Researcher: The binder covers a patch of strands and loops, rich in threonine, alanine and glycine, on the minor tail protein of Immanueltrevirus.

The target sequence, possibly a single domain, is: MSGNDNVSYTVRTVTTTGTTLSANDSILVMTGTGAKAVALQSGALAIPGRQYTVVNSGASGNITITPAAGLIDGAATLTVAPSAAATFVNDGTNWQLISVTA

The starting minibinder, 94 residues long, is: SLSPAQKKAYKNLKNSIKKLAKALRKGDDKKILKNVKQASKDIKAVKKADKNMSKDAQAILAVISLFLKRLADGVKLPIKDIADALEAFVKDNP

Here is the predicted structure of the unmutated complex.
């Protein structure tokens, strides 16, 4: 097996304005202009230690990240501005913000 | 191509999403709840009518469903961002 017998960071790029994060995701890049949204699944996929990075590479419009249950960075949503990125991890109940870049 | 039943289901969903976005911007709690209920029904109808929808459409429906659930549970979401996203879904979507 060539160089792929270990899990590496998965980068998924989306041009639509809405998507969900799944167990197979690591880094999500949203490239579209205008308002964008990301849904964080609940249940078995929202487990302790699950980490995601969301990148807003669009020229305009915020990404609104909304968990199906619990909080993200102490609020109902997390906003990622154009040219910014956020990394967050599940602690078993809520999503904790690890870093924000701008 | 889409059947007449499928087209009607998608049109009904688009209409209820547009009404929800307007209700959110006005802060009309009664209309918000009304259109959350209607949009939930319309999503079920679309899923029943179109078993072969694209993954992109499925993802957008999942986002809408999540917004509807959080709104129905009384969670305060950022109105401008959510309304903007809902309107973008209607403009750009299946």

How do they meet?

Modeller: The structures are computer models, and every binding effect is predicted from them rather than measured. On the binder's third helix, Asp56, Ile60 and Val63 cover the target's Thr16 to Thr19 stretch, Leu66 and Phe67 rest on its strands, and Arg70 reaches its Pro67 to Gly70 loop. The binder's next loop and fourth helix add further contacts.

Researcher: What does V63F+L66D+F89Y do?

Modeller: It is predicted to bind far more weakly than the start, with no reliable placement on the target. Binder Leu66 originally lies against target Ala39, Thr66, Pro67 and Ala68. Burying an aspartate there is probably costly, and phenylalanine at binder position 63 may crowd target Gly18 and Thr19.

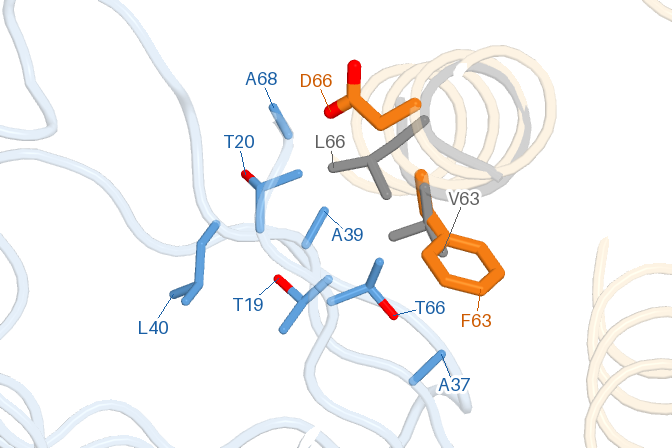
L66D and V63F on the earlier pose near target Thr19, Ala39 and Thr66, with old side chains gray, new ones orange and target residues blue. In every panel, a dashed line is a polar contact in that particular model; the description keeps to bonds found in a majority of the models.

Researcher: And A59V+I60V+F89Q?

Modeller: The predicted effect is strongly negative, and the binder's position becomes uncertain. Binder Ile60 and Phe89 both cover target Gly18 in the start, while Ala59 only grazes that stretch. Less nonpolar cover, or extra bulk at 59, could be responsible.

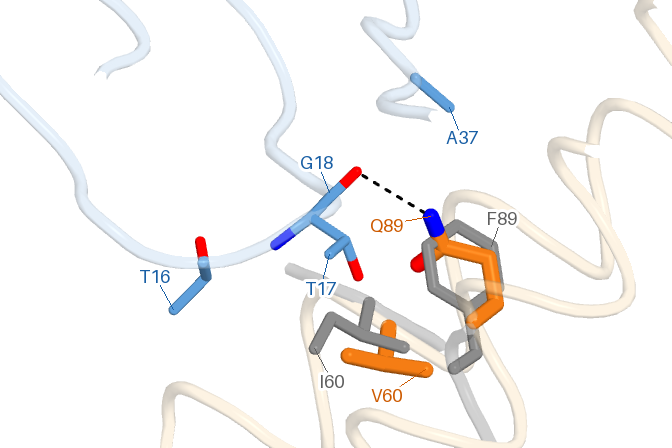
F89Q and I60V beside target Thr16, Thr17, Gly18 and Ala37.

Researcher: What about I60M+V63E+L66I, all on the third helix?

Modeller: Predicted binding is much weaker, and no dependable complex emerges. Binder Val63 sits against target Gly18 and Thr19, where a glutamate might lose its surrounding water without finding a positive partner.

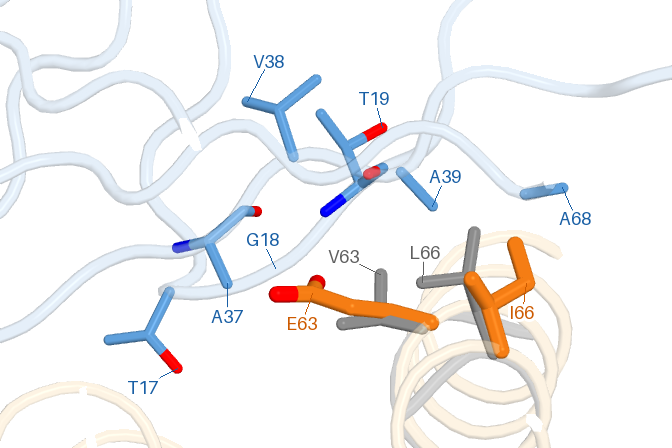
V63E and L66I on the earlier pose, near target Gly18, Thr19, Ala39 and Ala68.

Researcher: How does I60H+F67D+D92Y fare?

Modeller: This variant is expected to bind far more weakly, and its contacts cannot be trusted. Binder Phe67 originally meets the methyl group of target Ala37, which probably suits aspartate poorly. The mutations beside target Gly18 and Thr17 may contribute too.

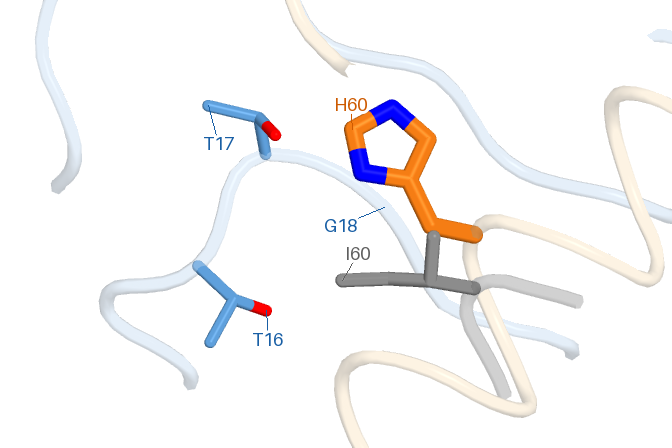
I60H beside target Thr16, Thr17 and Gly18.

Researcher: What happens with V63M+R70W+D84W?

Modeller: The predicted effect is large and negative, with no clear binding arrangement. Binder Arg70 donates hydrogen bonds to the backbone of target Pro67, Ala68 and Gly70. A rigid tryptophan ring is unlikely to reproduce that network.

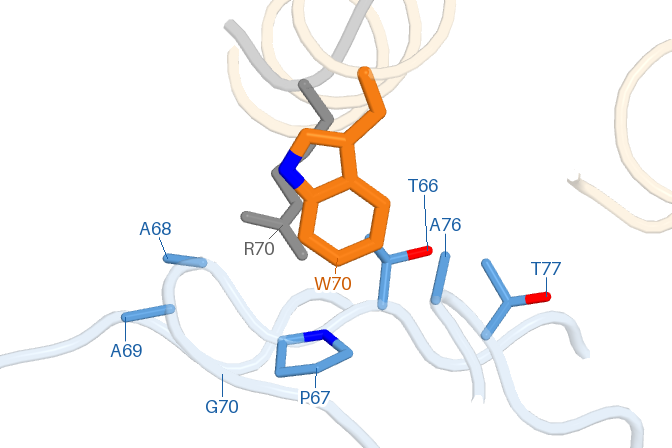
R70W near target Pro67, Ala68, Ala69 and Gly70.

Researcher: And V63R+R70I+P78T?

Modeller: Much weaker binding is predicted, and the docking is unresolved. Isoleucine cannot make the side-chain hydrogen bonds of binder Arg70. The variant also puts a long, charged residue at 63 and replaces the loop proline that rests on target Thr77, so several causes are plausible.

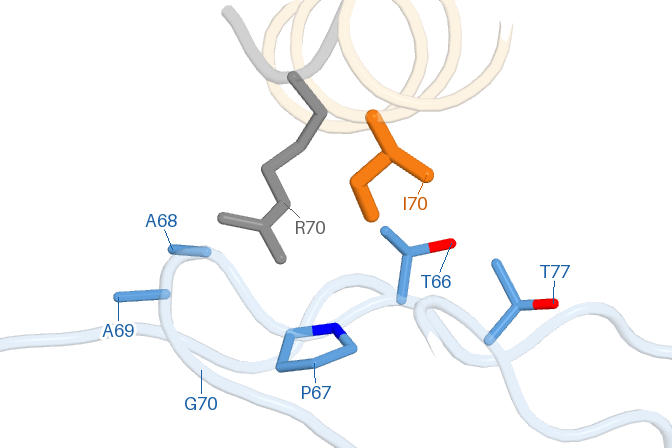
R70I on the earlier pose, beside target Thr66 through Gly70.

Researcher: What comes of A59E+F67K+F89L?

Modeller: A strongly negative predicted effect, without a credible pose. The binder gives up the rings that cover target Ala37, Thr17 and Gly18, and gains charges facing an uncharged surface. Either could hurt.

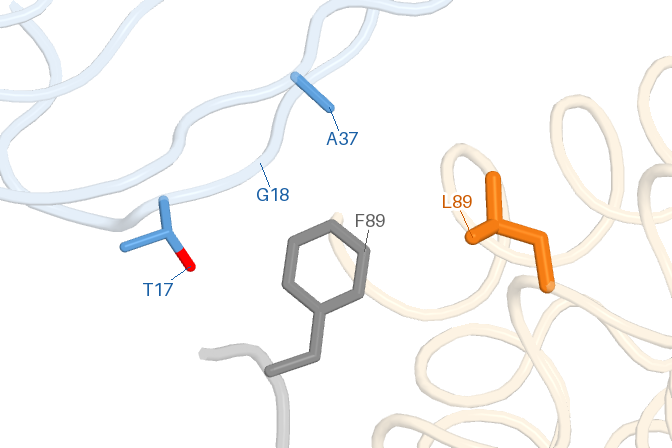
F89L on the earlier pose, near target Thr17, Gly18 and Ala37.

Researcher: How about D56L+F67W+L77H?

Modeller: It is predicted to bind far more weakly. Binder Asp56 originally touches target Thr16, while Leu77, in the loop, hardly reaches the target. Tryptophan may be too large over target Ala37, but without a reliable structure that remains a guess.

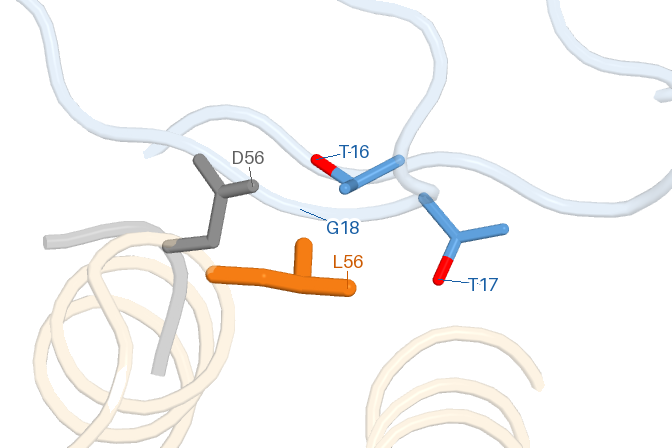
D56L on the earlier pose, beside target Thr16, Thr17 and Gly18.

Researcher: And D56S+L77Y+D84F?

Modeller: Predicted binding falls sharply, and the binder finds no convincing position. Its residues 77 and 84 originally just brush the target, near Thr77 and Ala35 respectively. Those marginal contacts, and binder Asp56's with target Thr16, do not explain so large a loss.

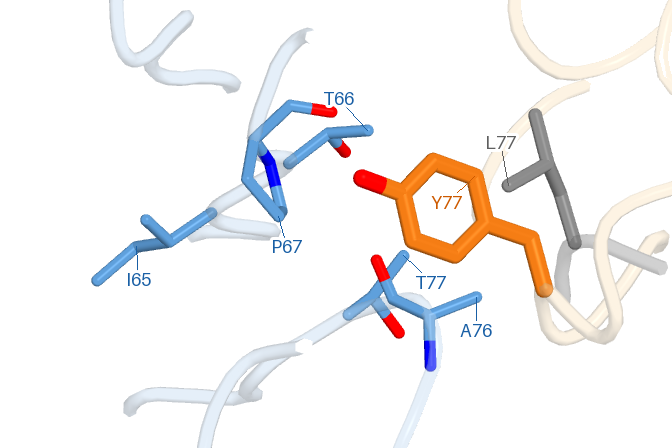
L77Y on the earlier pose, near target Thr66, Ala76 and Thr77.

Researcher: What does D56G+R70N+D81G give?

Modeller: Far weaker predicted binding, with an uncertain interface. Asparagine is probably too short to reach the target loop as binder Arg70 does, and the glycines may loosen the third and fourth helices. The start remains the running best.

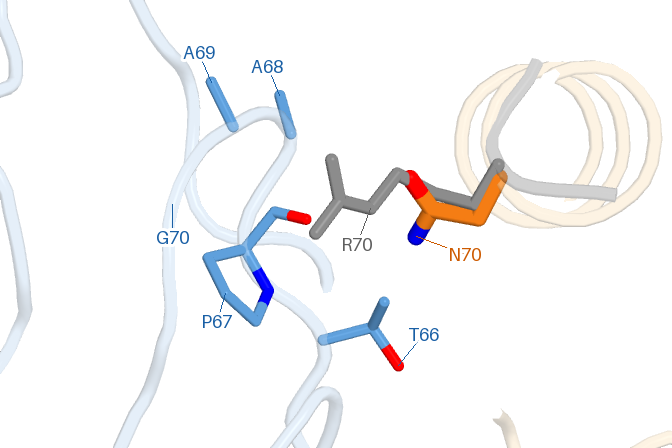
R70N on the earlier pose, beside target Pro67, Ala68 and Gly70.

Researcher: What about A59G+I60E+A85V?

Modeller: It is predicted to bind far more tightly and becomes the running best. Where binder Ile60 simply rests on target Gly18, Glu60 hydrogen-bonds to that residue's backbone and lies along target Thr16 and Thr17. On the binder's fourth helix, Val85 settles against target Ala35 and Ala37, which alanine scarcely reaches. Binder Gly59 stays in light contact, and Arg70 loses its packing against target Ala69. The new hydrogen bond and better filling plausibly explain the gain, though neither is isolated.

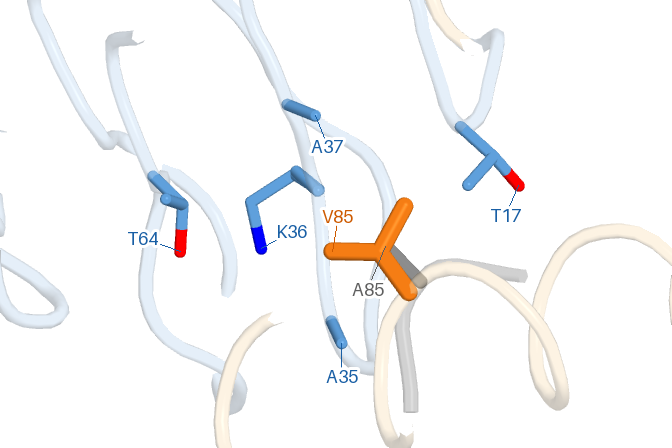
A85V beside target Ala35, Lys36 and Ala37.

Researcher: On that background, what does N12K+L66I+F67I do?

Modeller: Predicted binding is essentially unchanged, so these mutations are not kept. Binder Ile66 still meets target Ala39 and Ala68 and adds Gln41, whereas Ile67 loses the contact with target Ala37. Binder position 12, on the first helix, makes no lasting contact. Gains and losses seem to balance, suggesting that 66 and 67 accept some other nonpolar shapes.

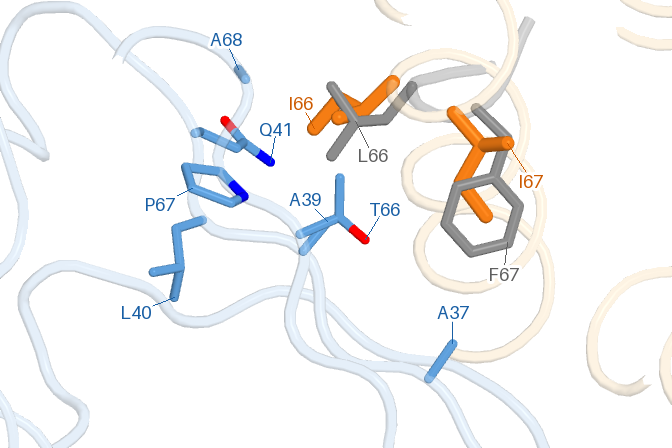
L66I and F67I near target Ala37, Ala39, Gln41 and Ala68.

Researcher: And E60I+V63H+D81P?

Modeller: The predicted effect is strongly negative. Binder His63 gains a hydrogen bond to target Thr66, and Pro81 meets target Thr64. However, binder residue 60 loses its bond to the target's Gly18 backbone, and Arg70 its bond to target Ala68. The new contacts apparently cannot compensate.

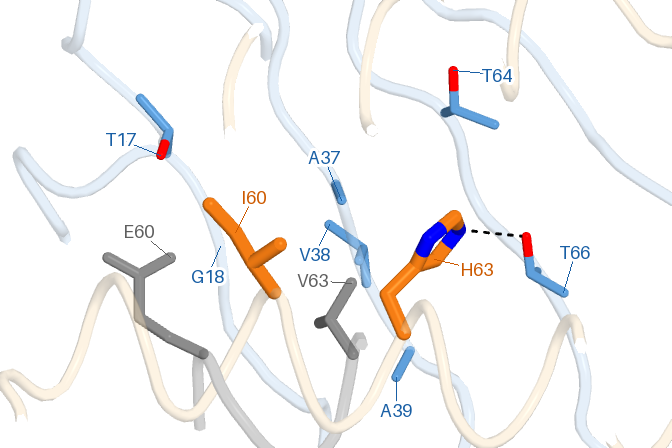
V63H and E60I near target Thr17, Gly18, Ala39 and Thr66.

Researcher: How does A62G+V63A+F89Y fare?

Modeller: Tighter binding is predicted, making this the running best. Binder Ala63 covers less than valine, but its backbone now hydrogen-bonds to target Thr20. Binder Gly59 also bonds to Thr20, including backbone to backbone. Smaller side chains at 62 and 63 probably let the helix approach more closely. Binder Tyr89, like the phenylalanine before it, only skims target Thr17. In exchange, binder Asp56 leaves target Thr16, and Arg70 loses its bond to target Gly70.

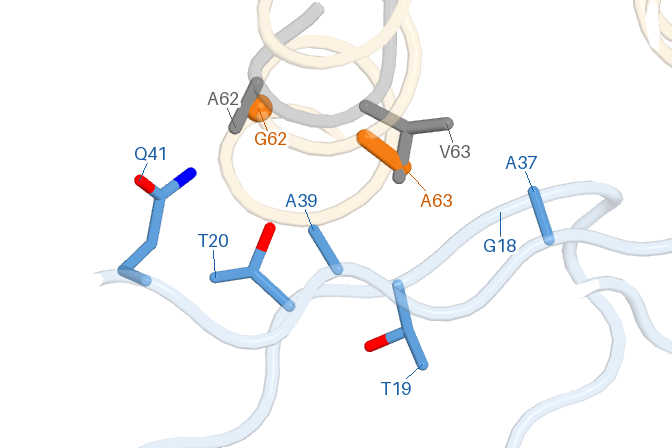
V63A and A62G beside target Gly18, Thr19, Thr20 and Gln41.

Researcher: What happens with E60I+A63V+V85A, which restores starting residues?

Modeller: It is predicted to bind much more weakly than the running best. Binder Ile60 cannot keep glutamate's bonds to the backbone of target Thr17 and Gly18, and Ala85 largely lets go of target Ala35 through Ala37. Binder Val63 touches more of the target, yet Gly59 loses its bond to target Thr20's backbone. That fits valine acting as a spacer.

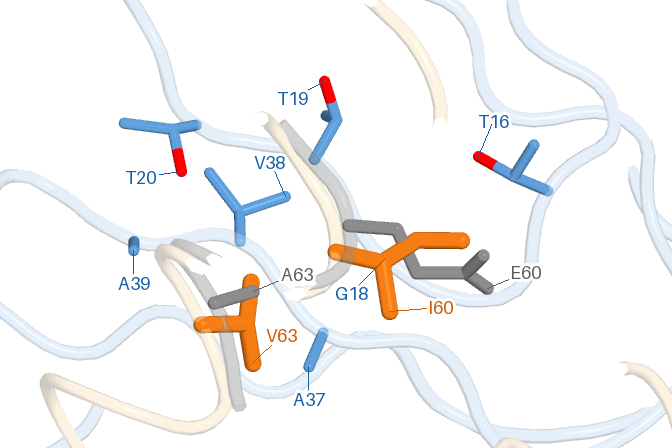
A63V and E60I near target Thr16, Gly18, Thr20 and Ala37.

Researcher: And L66S+D84W+V85L?

Modeller: Predicted binding drops steeply, leaving no trustworthy pose. Serine probably cannot replace binder Leu66's nonpolar cover of target Ala39, Thr66 and Ala68. The larger residues on the fourth helix may also crowd target Ala35.

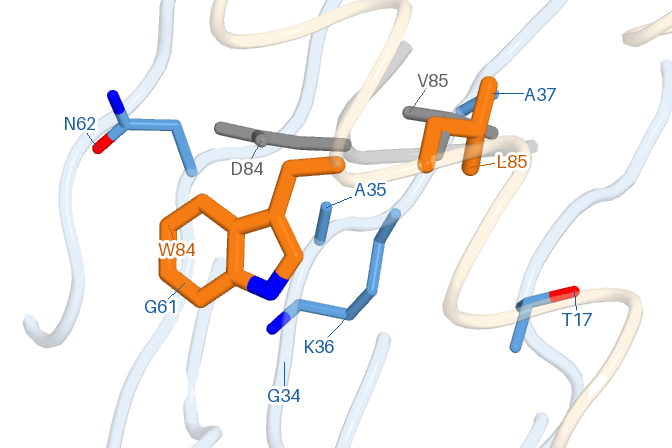
V85L and D84W beside target Ala35, Lys36 and Ala37.

Researcher: What about G62S+L77Y+V85L?

Modeller: The effect is predicted to be strongly negative. Binder Leu85 meets the same target residues as valine, and Tyr77 adds a hydrogen bond to target Thr66. But binder Gly59 loses its bond to target Thr20's backbone, and Ala63 lifts off target Gly18. Added bulk may be holding the helix away.

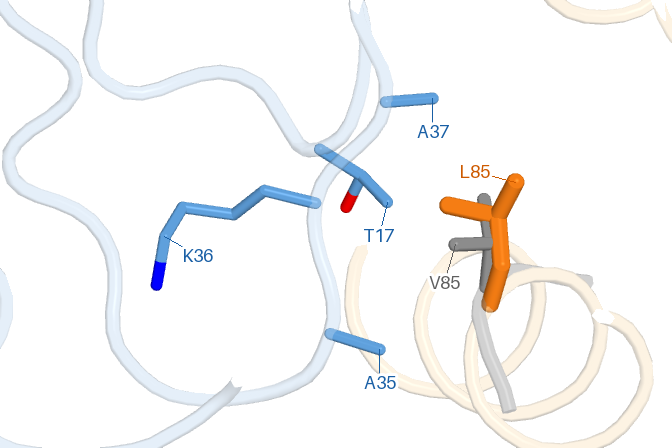
V85L near target Thr17, Ala35, Lys36 and Ala37.

Researcher: What does R70W+I82L+A88I do?

Modeller: This variant is expected to bind far more weakly. Binder Trp70 lies on target Ala39, Thr66 and Ala68, without arginine's bonds to the loop backbone. Binder residue 88 switches from target Ala35 to Thr17, Leu82 makes no stable contact, and Gly59 loses its bonds to target Thr20. Extra packing seems a poor exchange for those hydrogen bonds.

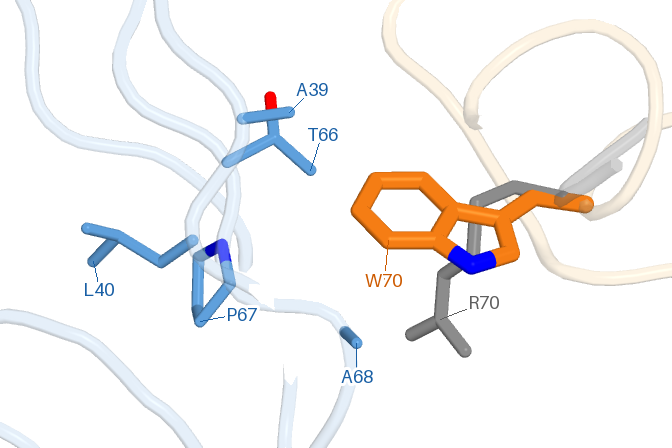
R70W near target Ala39, Thr66, Pro67 and Ala68, with the old binder laid onto the new pose.

Researcher: And L66N+V75W+D84F?

Modeller: Predicted binding is much weaker, and the binder shifts. Its Asn66 hydrogen-bonds to target Ser42 but leaves Ala39 and Thr66. Binder Phe84 gains contact with target Ala35 and Ala37, while Trp75, in the loop, finds no steady partner. Bonds to the backbone of target Thr17 and Thr20 disappear, perhaps because the new contacts pull the helix out of register.

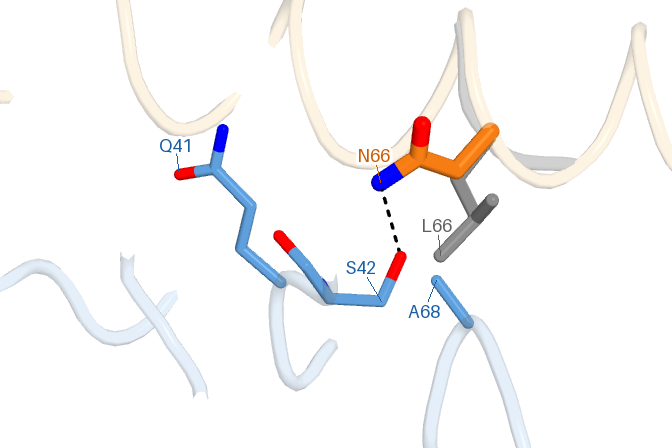
L66N near target Gln41, Ser42 and Ala68, with the old binder laid onto the new pose.

Researcher: Which design is best overall?

Modeller: The one combining A59G+I60E+A85V with A62G+V63A+F89Y. It has a confidently modelled interface and is predicted to bind far more tightly than the start.

Its sequence is: SLSPAQKKAYKNLKNSIKKLAKALRKGDDKKILKNVKQASKDIKAVKKADKNMSKDAQGELGAISLFLKRLADGVKLPIKDIADVLEAYVKDNP

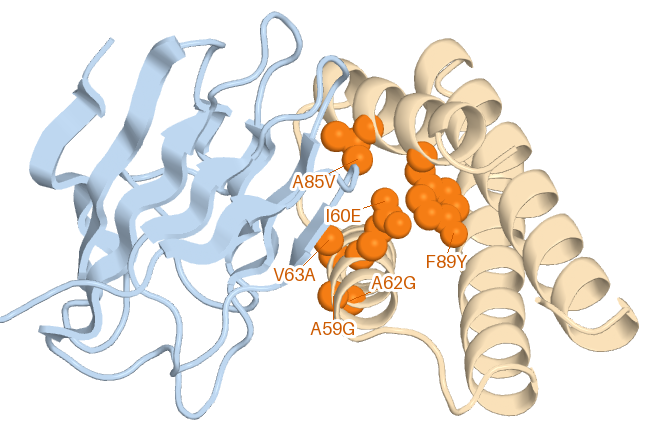
The whole final complex, with the target pale blue, the binder pale orange and side chains that differ from the start as orange spheres.

Researcher: So what does this target want from a binder?

Modeller: The predictions favor a close fit with hydrogen bonds to its exposed backbone, although the mutations come in groups, so individual roles are inferred. On the binder, that means glycine at 59 and 62 and alanine at 63 near target Thr20, glutamate at 60 for target Thr17 and Gly18, and arginine at 70 for target Pro67 and Ala68.

Nonpolar binder residues complete the fit: leucine or isoleucine at 66 over target Ala39, phenylalanine or isoleucine at 67, and valine at 85 against target Ala35 through Ala37.

The predictions disfavor bulky or charged residues at binder position 63, polar ones at 66 or 67, aromatic ones at 77 or 84, leucine at 85, and replacing Glu60 or Arg70. Added contacts appear to be worth little here if they cost the backbone hydrogen bonds.